# Shaping an antibody against a DUF4286 protein

An arginine juts from a β-strand of the target, a DUF4286 family protein from Polaromonas, beside a helical surface rich in alanine. The binder is an antibody Fv. All structures and binding outcomes here come from a computer model, and none has been measured experimentally.

Target sequence: MKDAGYFYVVKFWVAPEGKTALMKWLADGHVAEVVSQPGFLWCRQLDLRQKDDKGWEAHSMIYGIESRAAFERYSADTALAAKFVEQRKSFVQFMRIERWDAPVVAAYDRPA

Starting antibody: VH: EVQLVESGGGLVQPGRSLRLSCAASGFIFFVFTMHWVRQAPGKGLEWVSGIDWEYGDTDYADSVKGRFTISRDNAKNSLYLQMNSLRAEDTALYYCAKNRGPFTTSNSALDYWGQGTLVTVSS VL: DIQMTQSPSSLSASVGDRVTITCRASQSISSSLNWFQHKPGKAPKLLIYGADMLQSGVPSRFSGSGSGTDFTLTISSLQPEDFATYYCQQSSSGLILTFGQGTKLEIK

A model of the two together, with the target as the first chain:
């Protein structure tokens, strides 16, 4: 896994009614398309093993990115955003999303 | 070209209502968080209200909470501000502004603004 | 509530001067700080976003720095068109935005 200088993190909650469609959408091309953007390096999808007070499951996507500039280019891509909105239209009512991004300020590796 | 055109301003008596509109063109409106910002005569910029694109969540400055309602119509590429129970201190030039990028993050910058519509609240 | 305090409230400078305007947040906002230029009769114009990112079309004499609570806008060589009021604005609280009170930059 290449070292990332910047992280984009998506935390989402999903109701049971939308979980299958959401997970299929993520797996069947969406994540691959995001990690194929210029400067994106990899993604890790996490089951956070928590539910909110409505019983919605919490999950996270963590994207490793080369730089802040690469994230800013992605974050401003209007056509890509509109495409994603149309793709998730039928199940987006069953999910809630939070997003944040941050620079990597230190990295700690296992000593050789 | 991005364009935001505000309308609906005018002279109104205290306690009355006005509805401001903002017509958007030149960008994909439905993926942008939108805001109203105002400037009273001789004063600085004051954020009034915002509405997100993804879930329609809204928030308001304390000075207008309970009196103003922000809304949007994505089919008409339009943003609205319903202003009820108007007061003299609401007299200002009202700007419509859009967030810089479509993917909502904690970092929201207003990269395009309209020219504003003047609201004067006077007896 | 996050409050934003700009310093100075106004200043006079000559064409060619280096100008520095500061902005302080009442609590940490990380890098969620933007700078705007506002001239009478015009819409505000975004200069810097995310503390130090130059907006497209803005001259390179403008730069931003800082993180946490203390932020600076610098104009490296003042030009005649730069006389305006400058605002900082925080965006770290979701939809809620907060502007500083403004700094009026006048010709000396």
């Amino acid at each position: 896994m290449k070292d990332a200088g910047y992280f984009y993190v998506v935390k989402f909650w999903v109701a049971p009614e939308g979980k299958t469609a959401l997970m299929k959408w993520l797996a069947d091309g969406h994540v691959a398309e995001v990690v194929s953007q210029p400067g994106f390096l990899w993604c890790r999808q996490l089951d956070l093993r928590q539910k909110d007070d409505k019983g919605w499951e919490a999950h996270s996507m963590i994207y490793g990115i080369e730089s802040r500039a690469a994230f800013e280019r992605y974050s401003a891509d209007t056509a890509l955003a509109a495409k994603f909105v149309e793709q998730r239209k039928s199940f987006v009512q069953f999910m809630r999303i939070e997003r944040w991004d941050a620079p990597v300020v230190a990295a700690y590796d296992r000593p050789a | 070209e991005v364009q935001l055109v505000e309308s609906g301003g005018g002279l109104v008596q205290p306690g009355r209502s006005l509805r401001l509109s903002c017509a958007a063109s030149g960008f994909i409106f439905f993926v942008f968080t939108m805001h109203w910002v105002r400037q009273a005569p001789g004063k600085g910029l004051e954020w009034v209200s915002g509405i997100d694109w993804e879930y329609g969540d809204t928030d308001y400055a304390d000075s207008v909470k309970g009196r103003f309602t922000i809304s949007r119509d994505n089919a008409k590429n339009s943003l609205y501000l319903q202003m009820n129970s108007l007061r003299a201190e609401d007299t200002a030039l009202y700007y419509c502004a859009k967030n810089r990028g479509p993917f909502t993050t904690s970092n929201s910058a207003l990269d395009y603004w309209g020219q504003g519509t003047l609201v004067t609240v006077s007896s | 509530d996050i409050q934003m305090t700009q310093s100075p409230s106004s200043l006079s400078a000559s064409v060619g001067d280096r100008v520095t305007i500061t902005c302080r947040a009442s609590q940490s906002i990380s890098s969620s700080l933007n700078w705007f230029q506002h001239k009478p009769g015009k819409a505000p114009k975004l200069l810097i976003y995310g503390a130090d990112m130059l907006q497209s079309g803005v001259p390179s004499r403008f730069s931003g720095s800082g993180s946490g609570t203390d932020f600076t806008l610098t104009i490296s060589s003042l030009q005649p068109e730069d006389f305006a009021t400058y605002y900082c604005q925080q965006s770290s609280s979701g939809l809620i935005l907060t502007f500083g009170q403004g700094t009026k930059l006048e010709i000396k």

Numbering runs sequentially along each chain. Antibody residues are labelled heavy or light, and all others belong to the target.

Initially, heavy CDR1 covers the helical patch of Thr78, Ala81, Ala82 and Val85. Heavy Glu54 pairs with Arg88 and the strand arginine, Arg99, while heavy Asp57 pairs with Arg96. Heavy CDR3 lies around Ser75, and the light chain meets Arg68 and Glu72. Each variant is built on and compared with the template, the best design so far.

## Variant 1

Heavy Phe103→Val, heavy Thr104→Ser and light Met53→Ile are together predicted to be neutral, so the template stays. Heavy Val103 gives up the ring's packing on Tyr74, Ala81 and Phe84, but touches Tyr8 and keeps the backbone hydrogen bond to Ser75. Heavy Ser104 only grazes Arg99, as before, and light Ile53 reaches Glu72 as well as Arg68. The new contacts may offset those lost.

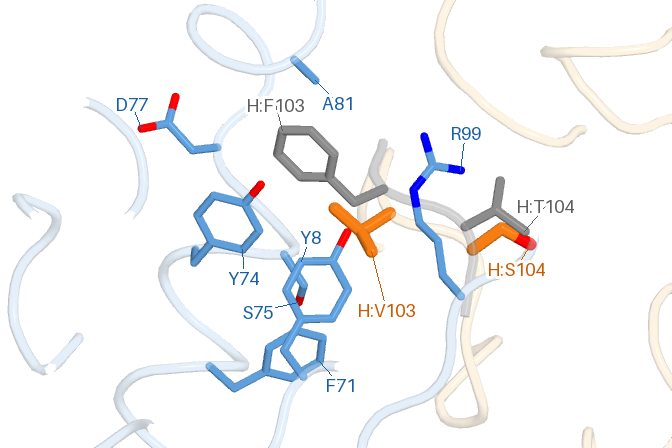
Heavy Phe103→Val and Thr104→Ser near Tyr74, Ser75 and Arg99, with old side chains gray, new ones orange and target residues blue. Each close-up shows one of several predicted models, with close polar atoms joined by dashes; the text counts only contacts that most of the models share.

## Variant 2

Heavy Phe30→Tyr, Tyr55→Ile and Gly101→Ser are predicted to diminish binding and are dropped. Heavy Tyr30 loses Ala82, while heavy Ser101 gains a hydrogen bond to Ser75. Heavy Ile55 packs along the strand but, having no hydroxyl, cannot keep tyrosine's hydrogen bonds to the backbone of Met95 and Ile97. The salt bridge from heavy Asp57 to Arg96 also disappears, so weaker polar anchoring is a plausible cause.

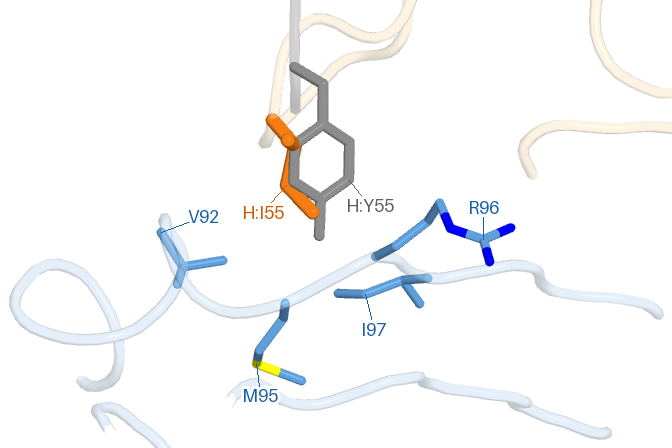
Heavy Tyr55→Ile beside Val92, Met95, Arg96 and Ile97.

## Variant 3

Heavy Val31→Tyr, Phe32→Tyr and Tyr55→Ala bring a large predicted loss, and the template stands. The model cannot place this antibody reliably, so only the old contacts offer clues. A tyrosine may crowd Ala81 and Ala82 where valine fitted, and another adds a hydroxyl near Thr78. Alanine removes the side chain that bonded to the strand.

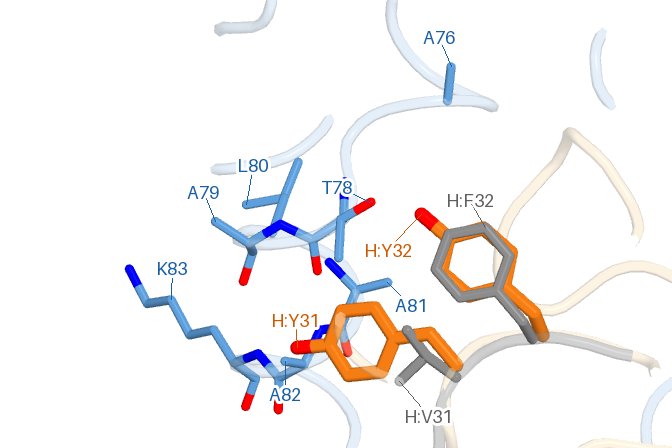
Heavy Val31→Tyr and Phe32→Tyr laid onto the template's pose near Thr78, Ala81 and Ala82.

## Variant 4

With heavy Val31→Tyr, heavy Phe103→Glu and light Tyr49→Arg, predicted affinity falls sharply, and none is kept. The antibody shifts, and heavy Tyr31 meets Val85 instead of the two alanines. Heavy Glu103 trades aromatic packing for a place near the like-charged Asp101. Light Arg49 forms salt bridges with Glu72 and Asp101 but approaches Arg68. Repulsion and lost packing probably outweigh these new pairs.

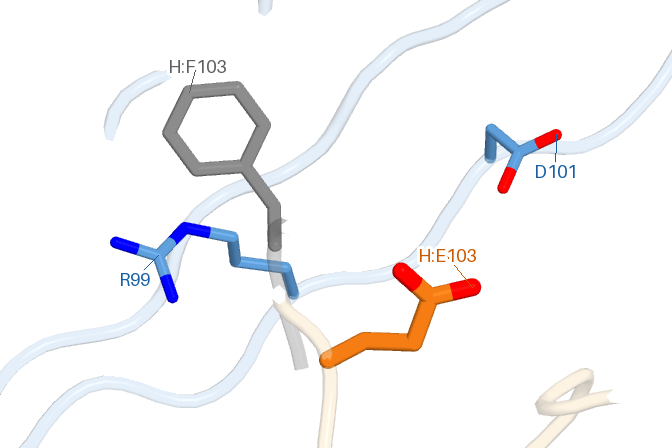
Heavy Phe103→Glu near Arg99 and Asp101, with the template laid onto the new pose.

## Variant 5

Heavy Val31→Leu and Thr104→Ser are predicted to boost binding, and this variant becomes the template. Leucine, one carbon longer, keeps Ala81 and Ala82 and extends to Thr78, although heavy Ile28 and Phe30 slip off Ala82. Heavy Ser104 has no lasting contact. Better coverage of the helix is the likelier explanation, though leucine is not tested alone.

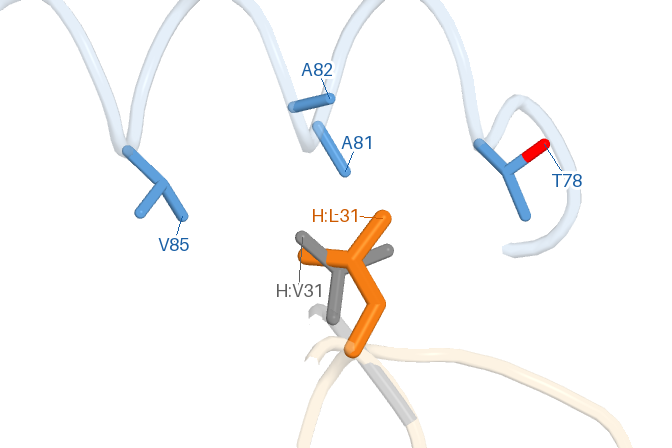
Heavy Val31→Leu against Thr78, Ala81, Ala82 and Val85.

## Variant 6

Combining heavy Leu31→Pro, heavy Tyr55→Ala and light Gly50→His is predicted to be strongly deleterious, so the set is discarded. No dependable arrangement emerges. Proline shortens the side chain covering the helix and constrains the loop, while alanine again strips the strand contact. Histidine adds bulk where the glycine backbone bonded to Arg68. Any of these could contribute.

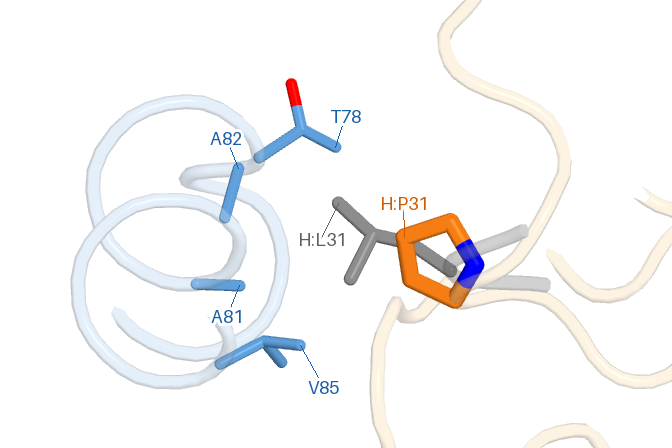
Heavy Leu31→Pro laid onto the template's pose beside Thr78, Ala81 and Ala82.

## Variant 7

Heavy Gly101→Phe, Phe103→Val and Ser106→Arg, all in CDR3, yield a predicted gain and enter the template. Heavy Phe101 finds no stable partner, heavy Val103 retains only Arg99, and heavy Arg106 merely brushes that arginine.

Nearby, heavy Pro102 gains Thr78, heavy Phe30 regains Ala82, and light Tyr49 hydrogen-bonds to Glu72. However, heavy Arg100 loses its salt bridge to Glu72, and light Gly50 its bond to Arg68. The loop may settle differently, but the contacts do not clearly explain the gain.

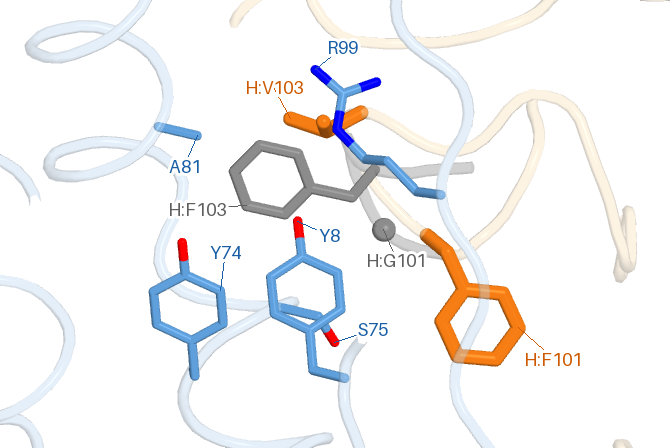
Heavy Phe103→Val and Gly101→Phe near Tyr74, Ser75, Ala81 and Arg99.

## Variant 8

The antibody carrying heavy Thr33→Asn, heavy Asp52→Glu and light Met53→Ile is more likely to bind, by the model, and becomes the template. Neither heavy position touches the target steadily, and light Ile53 packs on Arg68 as methionine did. Yet heavy Arg100 recovers its salt bridge to Glu72, and heavy Thr105 hydrogen-bonds to the backbone of Arg99. The benefit may therefore be indirect, through loop positioning.

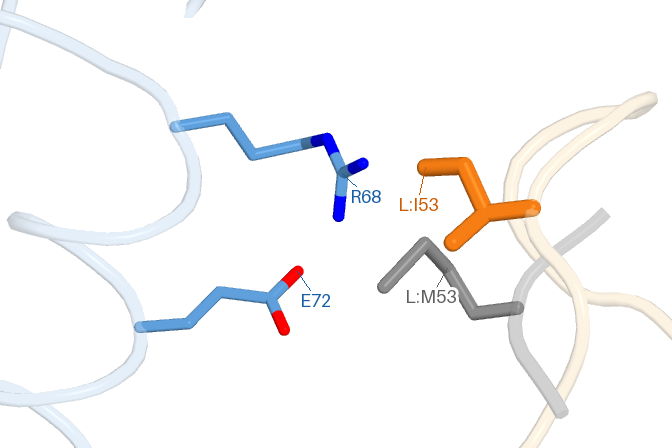
Light Met53→Ile beside Arg68 and Glu72.

## Variant 9

Predicted affinity falls with light Ser32→Tyr, Ser92→Asn and Gly94→Leu, which are set aside. None of the original residues holds the target, and among the replacements only tyrosine skims Asp101. Heavy Thr105 loses its bond to Arg99, suggesting that added light-chain bulk disturbs heavy CDR3.

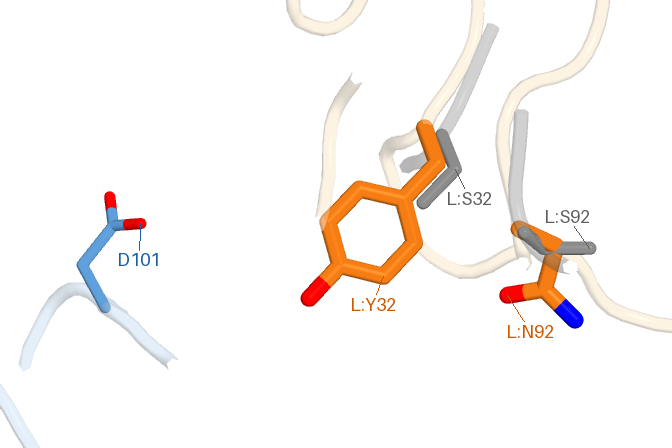
Light Ser32→Tyr and Ser92→Asn, shown with Asp101.

## Variant 10

Heavy Trp53→Phe, heavy Asn99→Pro and light Gln55→Tyr leave predicted binding about level, and the template is unchanged. The smaller ring at heavy 53 loosens its contact with Val85, and the other two positions stay clear of the target. Heavy Tyr55 loses its bond to Ile97. New packing, including heavy Leu31 on Val85, may compensate.

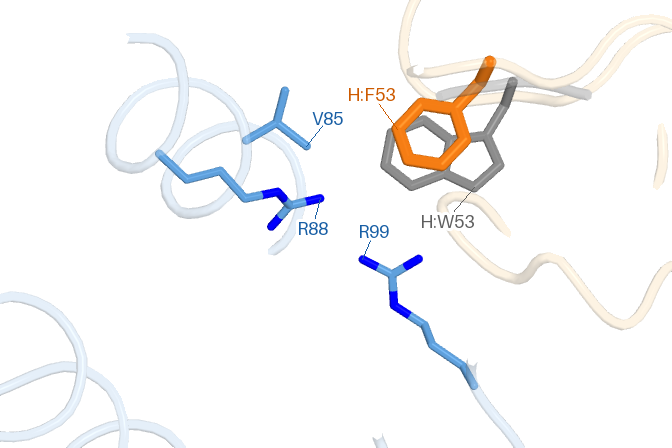
Heavy Trp53→Phe near Val85, Arg88 and Arg99.

## Variant 11

Heavy Trp53→Phe with light Ser92→Asn and Ile96→Gly is predicted to be neutral and is not adopted. Phenylalanine again only grazes Val85, and neither light position engages the target. The salt bridges to Arg99 and Glu72 vanish, as does the hydrogen bond to Ile97. The contacts leave unexplained why this costs so little.

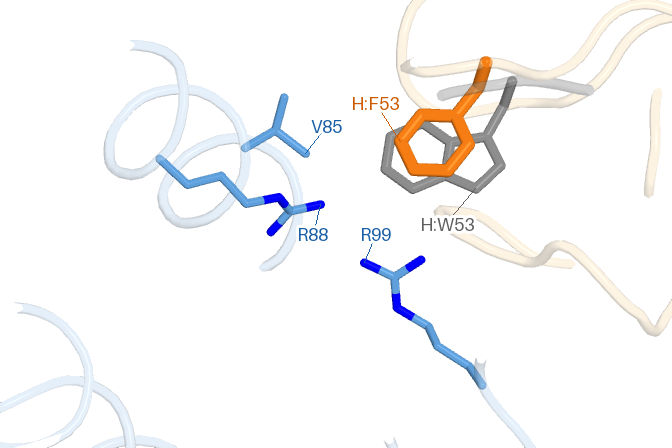
Heavy Trp53→Phe, shown with Val85, Arg88 and Arg99.

## Variant 12

After heavy Leu31→His and Glu54→Trp, the antibody is far less likely to bind, by the model, and the template is retained. Its placement is too uncertain to assign contacts. Histidine would bring a polar ring to the alanine patch, and bulky, uncharged tryptophan cannot replace the salt bridges to Arg88 and Arg99.

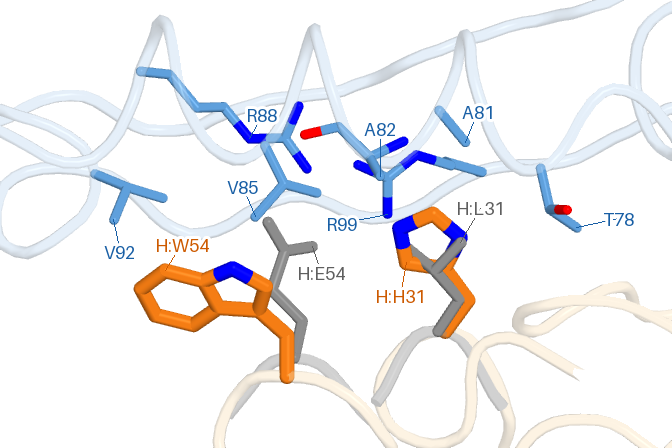
Heavy Glu54→Trp and Leu31→His laid onto the template's pose near Ala81, Ala82, Arg88 and Arg99.

## Variant 13

Heavy Phe30→Leu, Pro102→Val and Arg106→Lys give a predicted loss and are not kept. Heavy Leu30 leaves Ala82 and scarcely reaches Val85. Heavy Val102 largely gives up proline's packing on Ser75 and Thr78, and heavy Lys106 meets Asp101 instead of Trp100. Heavy Phe101 moves onto the helix, apparently without making up for these losses or the broken bond between light Tyr49 and Glu72.

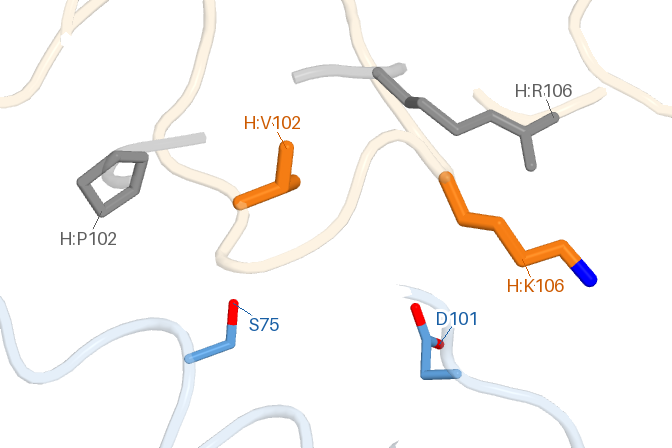
Heavy Arg106→Lys and Pro102→Val near Ser75 and Asp101, with the template laid onto the new pose.

## Variant 14

Pairing heavy Trp53→Phe with light Ser32→Tyr is predicted to be deleterious, so the template stays. Phenylalanine keeps Val85, and tyrosine hydrogen-bonds to Asp101. Elsewhere, light-chain bonds to Arg68 form, but heavy Phe30 loses Ala82, heavy Phe32 loses Thr78, and heavy Glu54 loses Arg99. Since heavy Phe53 occurs in two neutral variants, suspicion falls on light Tyr32, which may favor light-chain contacts at the heavy chain's expense.

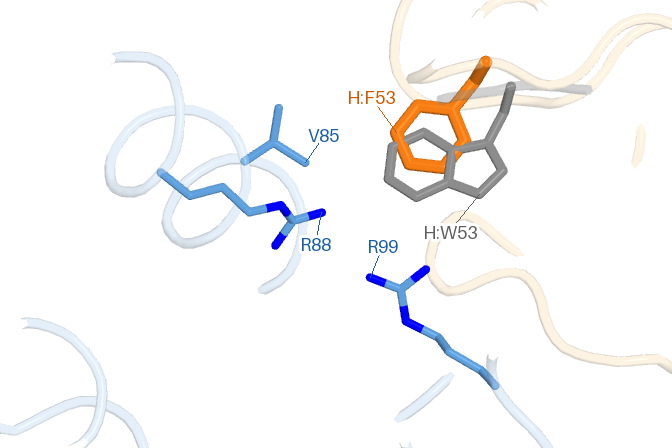
Heavy Trp53→Phe alongside Val85, Arg88 and Arg99.

## Variant 15

Heavy Phe101→Leu, Val103→Leu and Thr105→Glu are predicted to diminish binding and are dropped. Heavy Leu101 remains marginal, and heavy Leu103 exchanges Arg99 for Ala81. Heavy Glu105 loses threonine's hydrogen bond to the Arg99 backbone and brings a negative charge near Glu98. CDR3 seems to lose its hold on the strand.

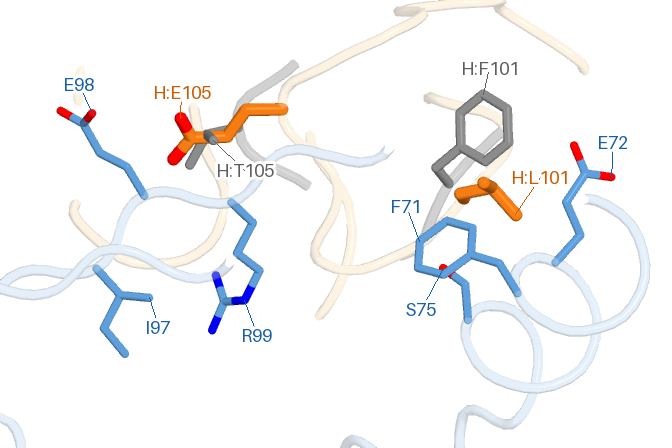
Heavy Thr105→Glu and Phe101→Leu near Glu72, Ser75, Glu98 and Arg99.

## What the target wants

The best design is variant 8, which accumulates the mutations of variants 5, 7 and 8. It has a confidently modelled interface and is predicted to bind far better than the starting antibody.

Final antibody: VH: EVQLVESGGGLVQPGRSLRLSCAASGFIFFLFNMHWVRQAPGKGLEWVSGIEWEYGDTDYADSVKGRFTISRDNAKNSLYLQMNSLRAEDTALYYCAKNRFPVSTRNSALDYWGQGTLVTVSS VL: DIQMTQSPSSLSASVGDRVTITCRASQSISSSLNWFQHKPGKAPKLLIYGADILQSGVPSRFSGSGSGTDFTLTISSLQPEDFATYYCQQSSSGLILTFGQGTKLEIK

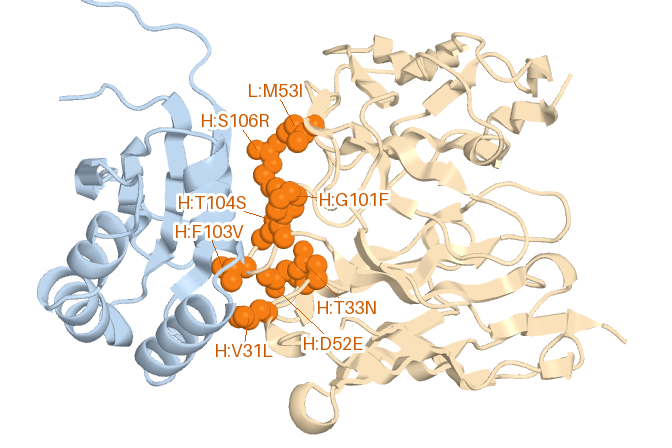
The final complex, with the target pale blue, the antibody pale orange and side chains that differ from the start as orange spheres.

On the helix from Thr78 to Val85, the predictions favor nonpolar coverage: leucine at heavy 31, flanked by phenylalanines at heavy 30 and 32, with proline at heavy 102 and an aromatic ring at heavy 53. Along the strand, they favor acids at heavy 54 and 57 facing the arginines, and hydroxyl-bearing heavy Tyr55 and Thr105 bonding to the backbone. Heavy Val103 and Arg106 pack on Arg99 and Trp100. Heavy Arg100 and light Tyr49 hold Glu72, while light Ile53 rests on Arg68.

The predictions argue against tyrosine, histidine or proline at heavy 31, removal of heavy Tyr55 or Glu54, glutamate at heavy 103 or 105, and tyrosine at light 32. Every variant changes several residues, so these preferences are inferred from combinations.